# Tuning a minibinder against a DUF4160 protein

The target is a DUF4160 domain-containing protein from Burkholderiaceae.

Target sequence: MKVGQYKGRRIAVLTRDEHCPPHVHLDGGDWSARFEFSFWHNGVSLLDVIPDTARVPSQVKSDVIAIVKGRLPAARESWMEAIKDTCLENQAWDEAKQYVVKPNLAGRTLVSIQAGTYHPAEQMTVLHLADRTQVGIKL

Starting binder: SDREEARYYRRQMKDTQREINEIKHFIKKHNIDPGPELQQLQQQIQQLMQEFQEYQRRYQEALRRA

Predicted complex (target, then binder):
Amino acid sequence: MKVGQYKGRRIAVLTRDEHCPPHVHLDGGDWSARFEFSFWHNGVSLLDVIPDTARVPSQVKSDVIAIVKGRLPAARESWMEAIKDTCLENQAWDEAKQYVVKPNLAGRTLVSIQAGTYHPAEQMTVLHLADRTQVGIKL
Amino acid sequence: SDREEARYYRRQMKDTQREINEIKHFIKKHNIDPGPELQQLQQQIQQLMQEFQEYQRRYQEALRRA
């Protein structure tokens, strides 16, 4: 599902054997790159490149990150249509810092995330926590 | 005891520094743009830096008494 393009190259959510975290693919011709996005923050980062000997030029990386950030609603909608997973379960909510972290049993008070539900009309993600409370995150 | 108090404050300093570093890493890793999201994270860093300085002061005082 196309999210955008960069100099005629597709930026898309693929629908076959895709796994968390949420990401889009950039077709680089003889390489392919994945760019990670999120349902709880608006950051975007380069996840990896295939083959691992390939390199995404710095300008391409910066430009594609900017395009994906500008099209997060489309990327999120495409991901939910294809994969149907916000990828927020099996993570934890840190109430003090107000962000999502991987679970850590030592030295922190964390509440497990049972599910995250994405609301495209409100541009919001609701976290459903193990203590039965909810946290709304405006995207 | 003063030695036990000093160990407590040293531990708090280490934990606070770790928290600061985690937030800085998050900002860099995810290319967080200028705006309300970044401002909120930077405010958390500033609060943690103030906590670190207070723990450092208490740590030095406890060492002096030990």

None of these binders has been made or tested, so every structure and outcome is a computed prediction.

## 1. R11Q

Binder R11, in helix 1, has no steady contact with the target. Does trading its positive charge for neutral glutamine matter?

Prediction: The candidate ranks about level with the starting design, which stays. Q11 makes no lasting contact either.

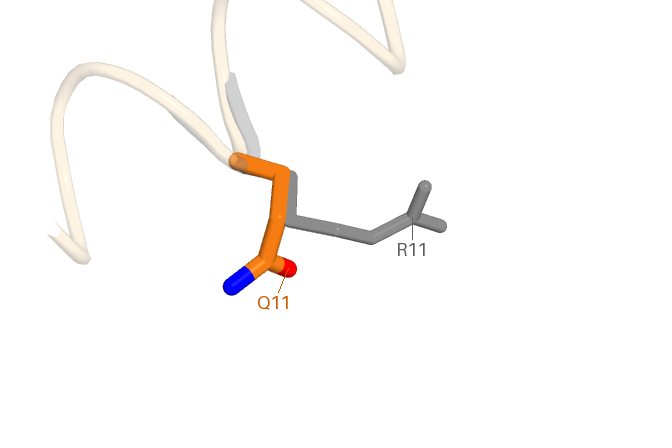
R11Q, with no target residue near enough to draw; close-ups show old side chains in gray, new ones in orange and target residues in blue. Here and below, any dashes link polar atoms that lie close in one sampled model; the text counts only contacts that most of the models share.

## 2. D33E

In the binder's loop, D33 rests against target K69 and forms a salt bridge with it. What happens with glutamate, one carbon longer?

Prediction: This scores far below the starting design, and no reliable binding pose emerges. The charge is unchanged, so aspartate's shorter reach or its effect on loop shape probably matters.

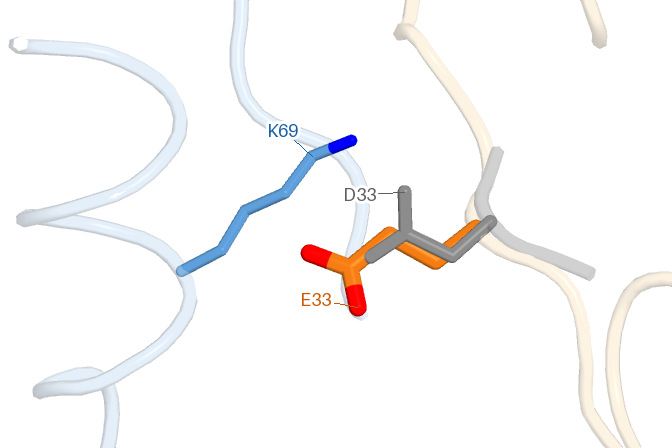
D33E beside target K69.

## 3. E37N

E37, in binder helix 2, only grazes target H41 and N42. How does a shorter, uncharged asparagine fare?

Prediction: It ranks lower than the starting design, with an uncertain pose. Such light contacts don't explain the drop.

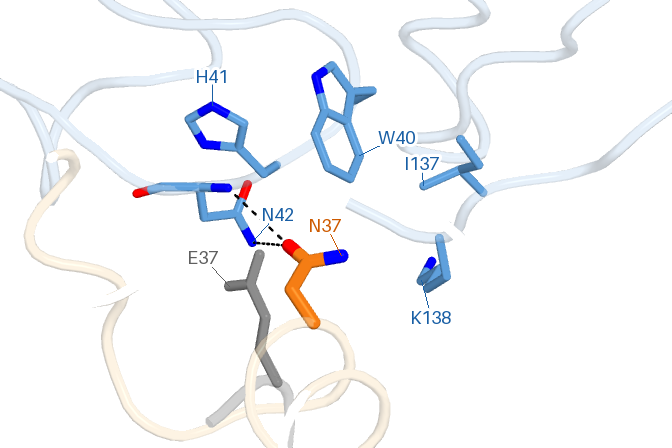
E37N with target W40, H41, N42, I137 and K138.

## 4. N31E

Binder loop residue N31 hydrogen-bonds to the backbone of target V44, touches I65, and bonds to K69 through its own backbone. What does glutamate do here?

Prediction: The candidate scores below the starting design and cannot be placed confidently. Asparagine's side chain can donate a hydrogen bond while charged glutamate's cannot, which may cost the link to V44.

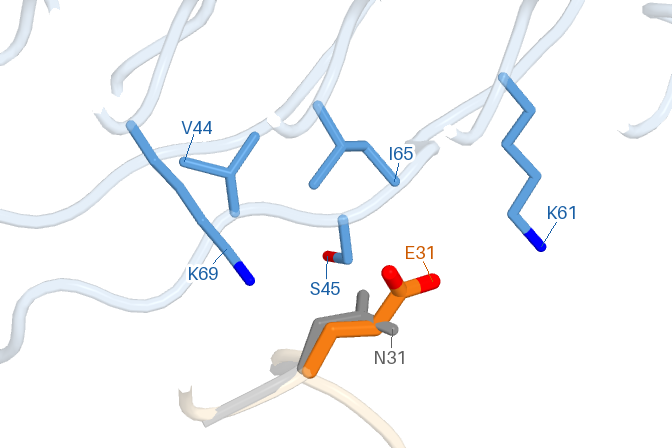
N31E with target V44, S45, K61, I65 and K69.

## 5. I23V and D33E

I23, in binder helix 1, lies against target Y99, while binder D33 pairs with target K69. What if a smaller valine at 23 accompanies glutamate at 33?

Prediction: The pair ranks far lower than the starting design, with no dependable pose. D33E did likewise alone, so valine's effect remains unknown.

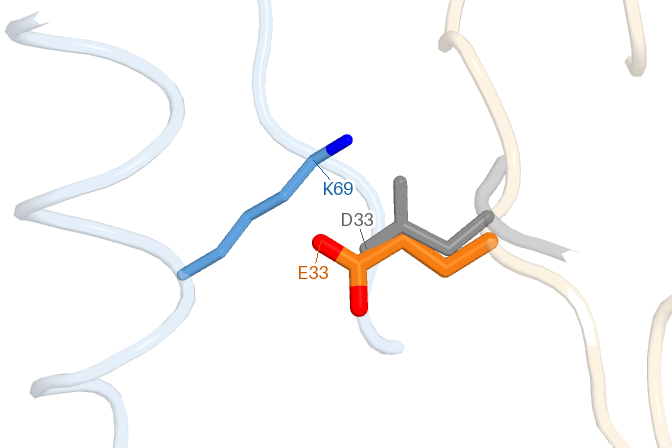
D33E and target K69, with the candidate overlaid on the earlier design's pose.

## 6. Q44N

Q44, in binder helix 2, leans on target K97 and hydrogen-bonds to its backbone. What comes of shortening it to asparagine?

Prediction: Q44N scores above the starting design and becomes the best design so far. N44 keeps both interactions. Binder L48 now meets target K97 and binder E37 meets target H41, although binder E19 comes near the like-charged target D94. The shorter amide may draw helix 2 closer.

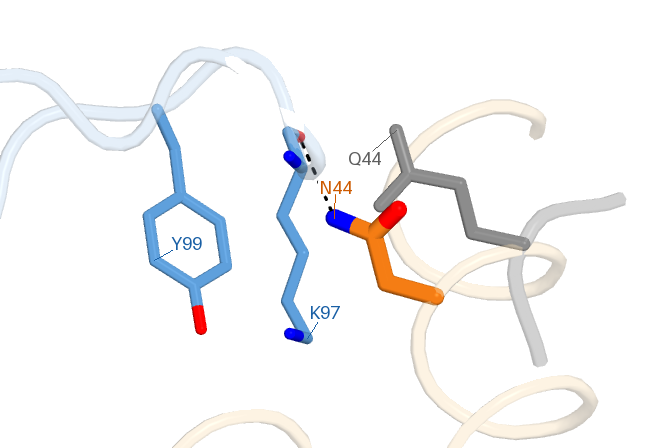
Q44N with target K97 and Y99.

## 7. D15F and H30F

In binder helix 1, D15 brushes target A106. H30 sits against target H41 and G43 and shares a backbone hydrogen bond with V44. How does phenylalanine at both positions compare?

Prediction: The candidate ranks higher than the Q44N design, and both substitutions carry forward. F15 still only brushes A106. F30 keeps histidine's contacts and also lies against target E36, V44 and S45, while binder K29 gains contact and a backbone hydrogen bond with S45. The larger, nonpolar ring at 30 may cover this patch better, but neither substitution is tried alone.

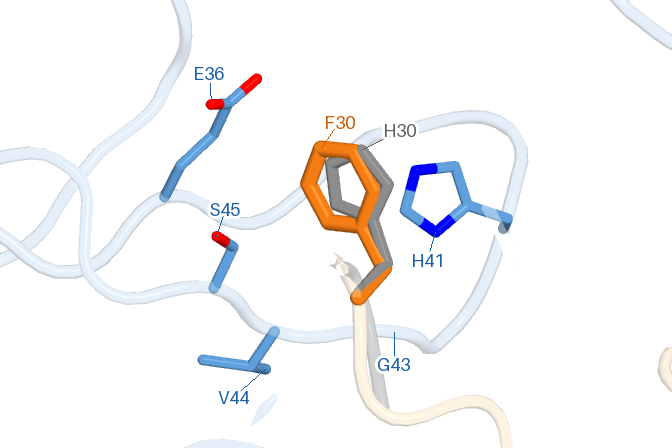
H30F with target E36, H41, G43, V44 and S45.

## 8. L41S and L48A

Two leucines in binder helix 2 meet the target: L41 at Y99 and L48 at K97. What follows from shrinking them to serine and alanine?

Prediction: The result falls far below the best design so far, without a trustworthy pose. Losing hydrophobic bulk could undermine the interface or the binder's own fold, and the two effects of these substitutions cannot be separated.

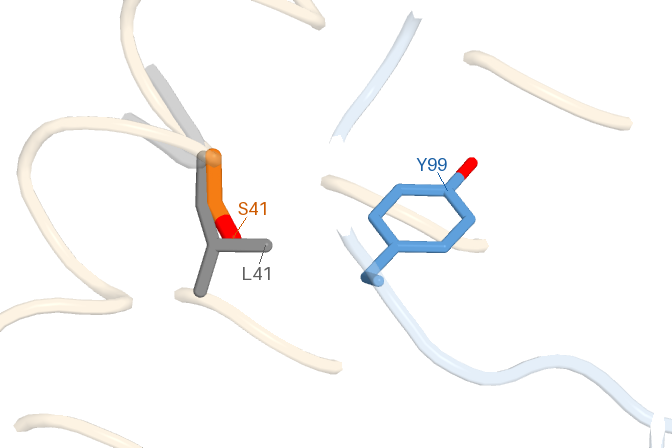
L41S and target Y99, with the candidate overlaid on the earlier design's pose.

## 9. F15W and F26Y

In binder helix 1, F15 skims target A106 and F26 nestles against target W40 and H41. What do the larger tryptophan and tyrosine bring?

Prediction: Together they score far below the best design so far. W15 makes fuller contact with A106, Y26 keeps both neighbors, and binder K29 gains a salt bridge to target E36. However, binder E37 loses a hydrogen bond it had acquired with the target's N42 backbone. That loss may contribute, though either substitution could be responsible.

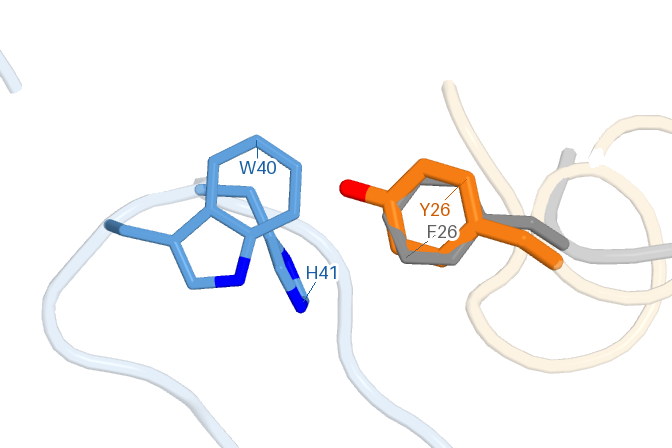
F26Y with target W40 and H41.

## 10. F26N

Binder F26 presents its ring to target W40 and H41. How does a small, polar asparagine compare?

Prediction: The ranking hardly moves, and the best design so far stays. N26 has no steady target contact, but binder F15 settles against target A106, binder E19 reaches target L105, and binder E22 forms a salt bridge with target K102. These gains may offset the missing ring.

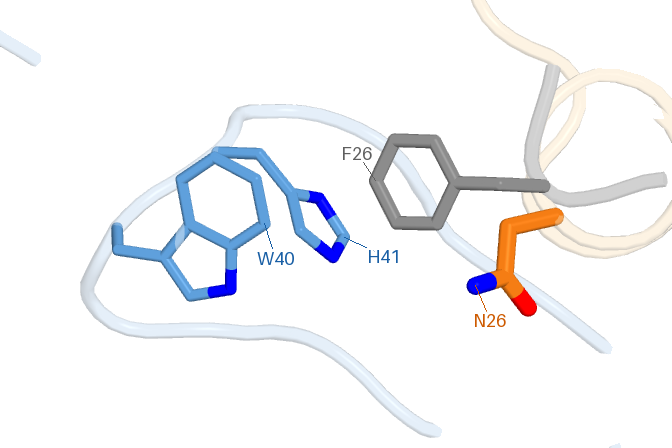
F26N with target W40 and H41.

## 11. R11Q

Binder R11 still has no stable partner on the target. Does glutamine behave differently in the updated design?

Prediction: It scores about even with the best design so far and is not kept. Q11 again stays clear of the interface.

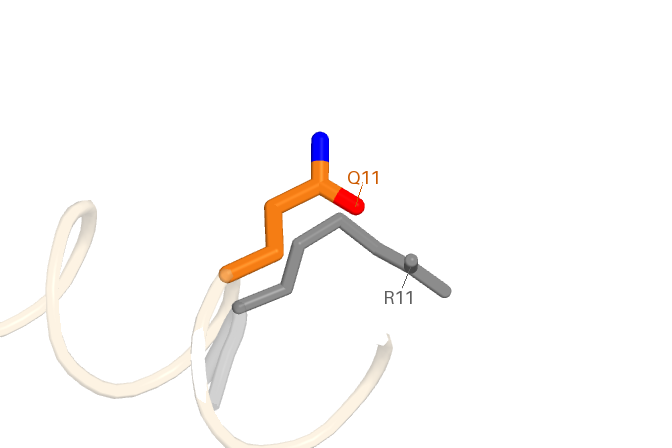
R11Q, with no target residue close enough to show.

## 12. D33L

Binder D33 retains its salt bridge to target K69. What about leucine, similarly branched but nonpolar?

Prediction: D33L ranks far lower than the best design so far, and its placement is unreliable. Leucine cannot form the salt bridge. Given the glutamate result, this loop position seems to need both aspartate's charge and its geometry.

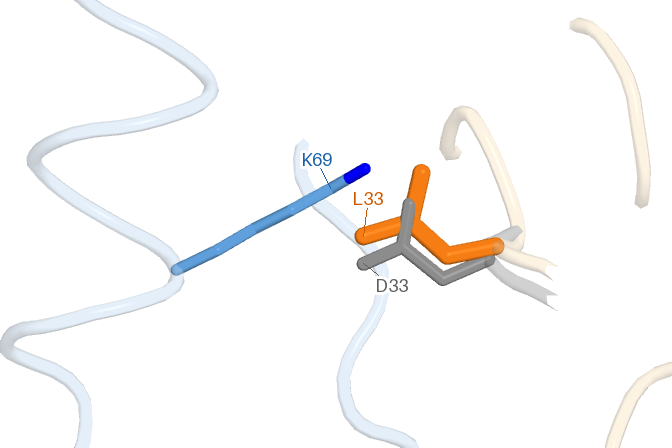
D33L and target K69, with the candidate overlaid on the earlier design's pose.

## 13. E22R

E22, in binder helix 1, now makes only glancing contact with target L105. What does reversing its charge do?

Prediction: The candidate roughly ties with the best design so far, which remains in place. R22 hydrogen-bonds to target Y99, but the position appears to tolerate either charge.

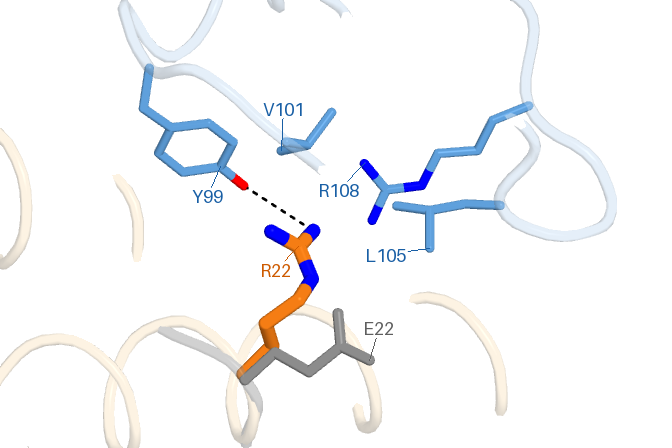
E22R with target Y99, V101, L105 and R108.

## 14. E19M and F26Y

In helix 1, binder E19 touches target K97, hydrogen-bonds to Y99 and forms a salt bridge with R108, while sitting near negatively charged D94. Binder F26 meets target W40 and H41. How do methionine and tyrosine fare together?

Prediction: They score far below the best design so far. M19 contacts only V101. Y26 keeps its neighbors, adds Y99 and hydrogen-bonds to H41. Binder R18 reaches target L105 and binder E51 pairs with target K97, but binder E37 again loses its bond to target N42. Both F26Y candidates share that loss, which casts suspicion on tyrosine without isolating it.

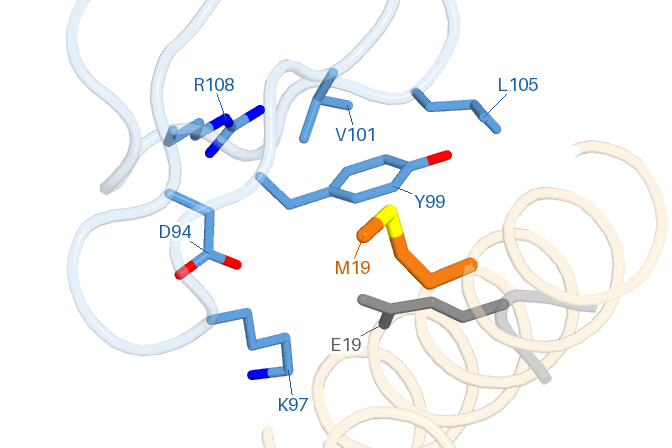
E19M with target D94, K97, Y99, V101, L105 and R108.

## 15. R58Q

R58, in binder helix 2, has no persistent target contact. Does neutral glutamine change anything?

Prediction: It ranks alongside the best design so far and is not adopted. Q58 also lacks a steady partner, and binder F15's closer contact with target A106 brings no clear benefit.

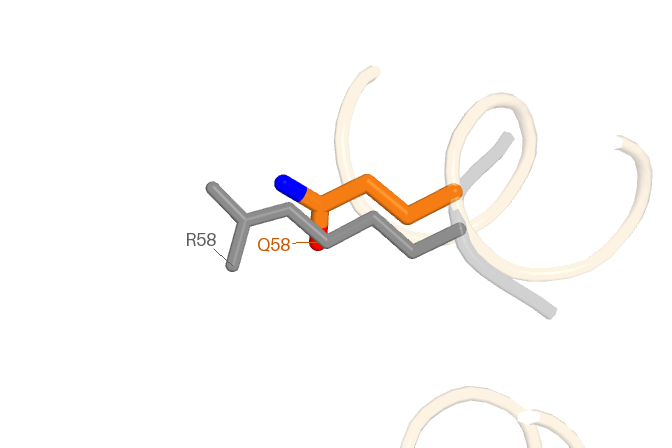
R58Q, with no target residue near enough to draw.

## 16. F30K and N31W

Binder F30 covers target E36, H41 and G43 through S45, with a backbone hydrogen bond to V44. Binder N31 links to target V44, I65 and K69. What happens with lysine and tryptophan in their places?

Prediction: The candidate ranks far lower than the best design so far, and no convincing pose is found. Lysine gives up the flat ring, and tryptophan replaces a compact amide with bulk. Either could disrupt the fit where helix 1 meets the loop.

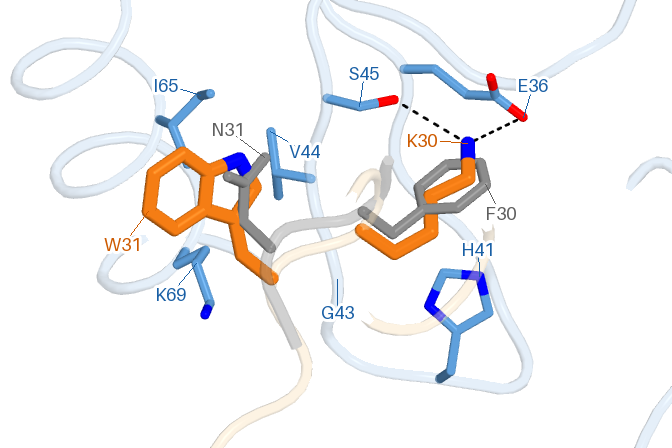
F30K and N31W with target E36, H41, G43, V44, S45, I65 and K69.

## 17. E19W

Binder E19 touches target K97 and has polar links to Y99 and R108, with like-charged D94 nearby. What does a large aromatic side chain do here?

Prediction: E19W scores above the best design so far and is kept. W19 spreads across target K97, Y99, V101 and L105. Binder E22 and F26 also gain contact with Y99, E22 with a hydrogen bond. Covering this largely nonpolar patch and removing the repulsion from D94 probably outweigh the lost polar links.

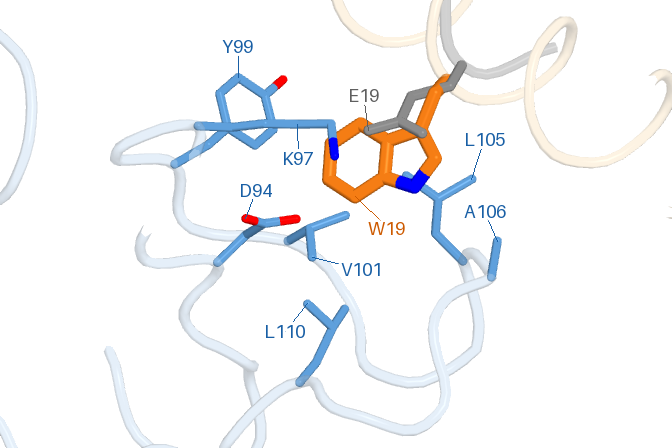
E19W with target D94, K97, Y99, V101, L105, A106 and L110.

## What this target wants from a binder

The best design overall carries D15F, E19W, H30F and Q44N. It ranks far higher than the start, with a confidently predicted interface.

Final binder: SDREEARYYRRQMKFTQRWINEIKHFIKKFNIDPGPELQQLQQNIQQLMQEFQEYQRRYQEALRRA

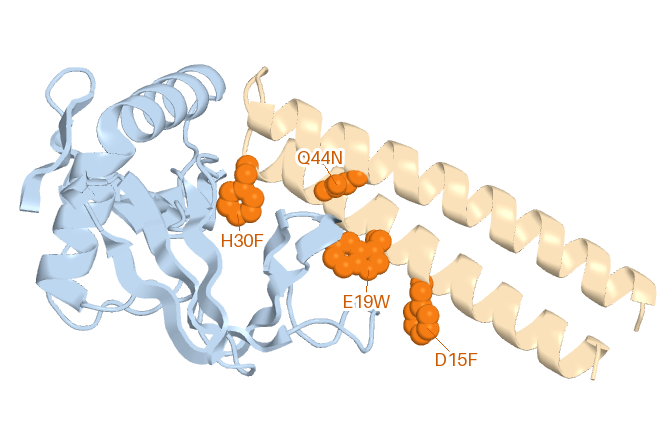
The final complex, with the target pale blue, the binder pale orange and the changed side chains as orange spheres.

Around target K97, Y99, V101 and L105, the predictions favor broad hydrophobic coverage: tryptophan at binder position 19, supported by I23, L41 and L48. They also favor a short amide at binder position 44 to bond with the target's K97 backbone.

Near target H41 through S45, they favor phenylalanine at binder position 30, though it was introduced together with F15, and glutamate at 37. In the binder's loop, they favor keeping the short polar N31 and D33, which engage target V44 and K69.

Binder positions 11, 22 and 58 tolerate the substitutions tried, and 26 accepts asparagine. The predictions argue against replacing N31 or D33, shortening E37 to asparagine, shrinking L41 and L48 together and, less certainly, placing tyrosine at 26.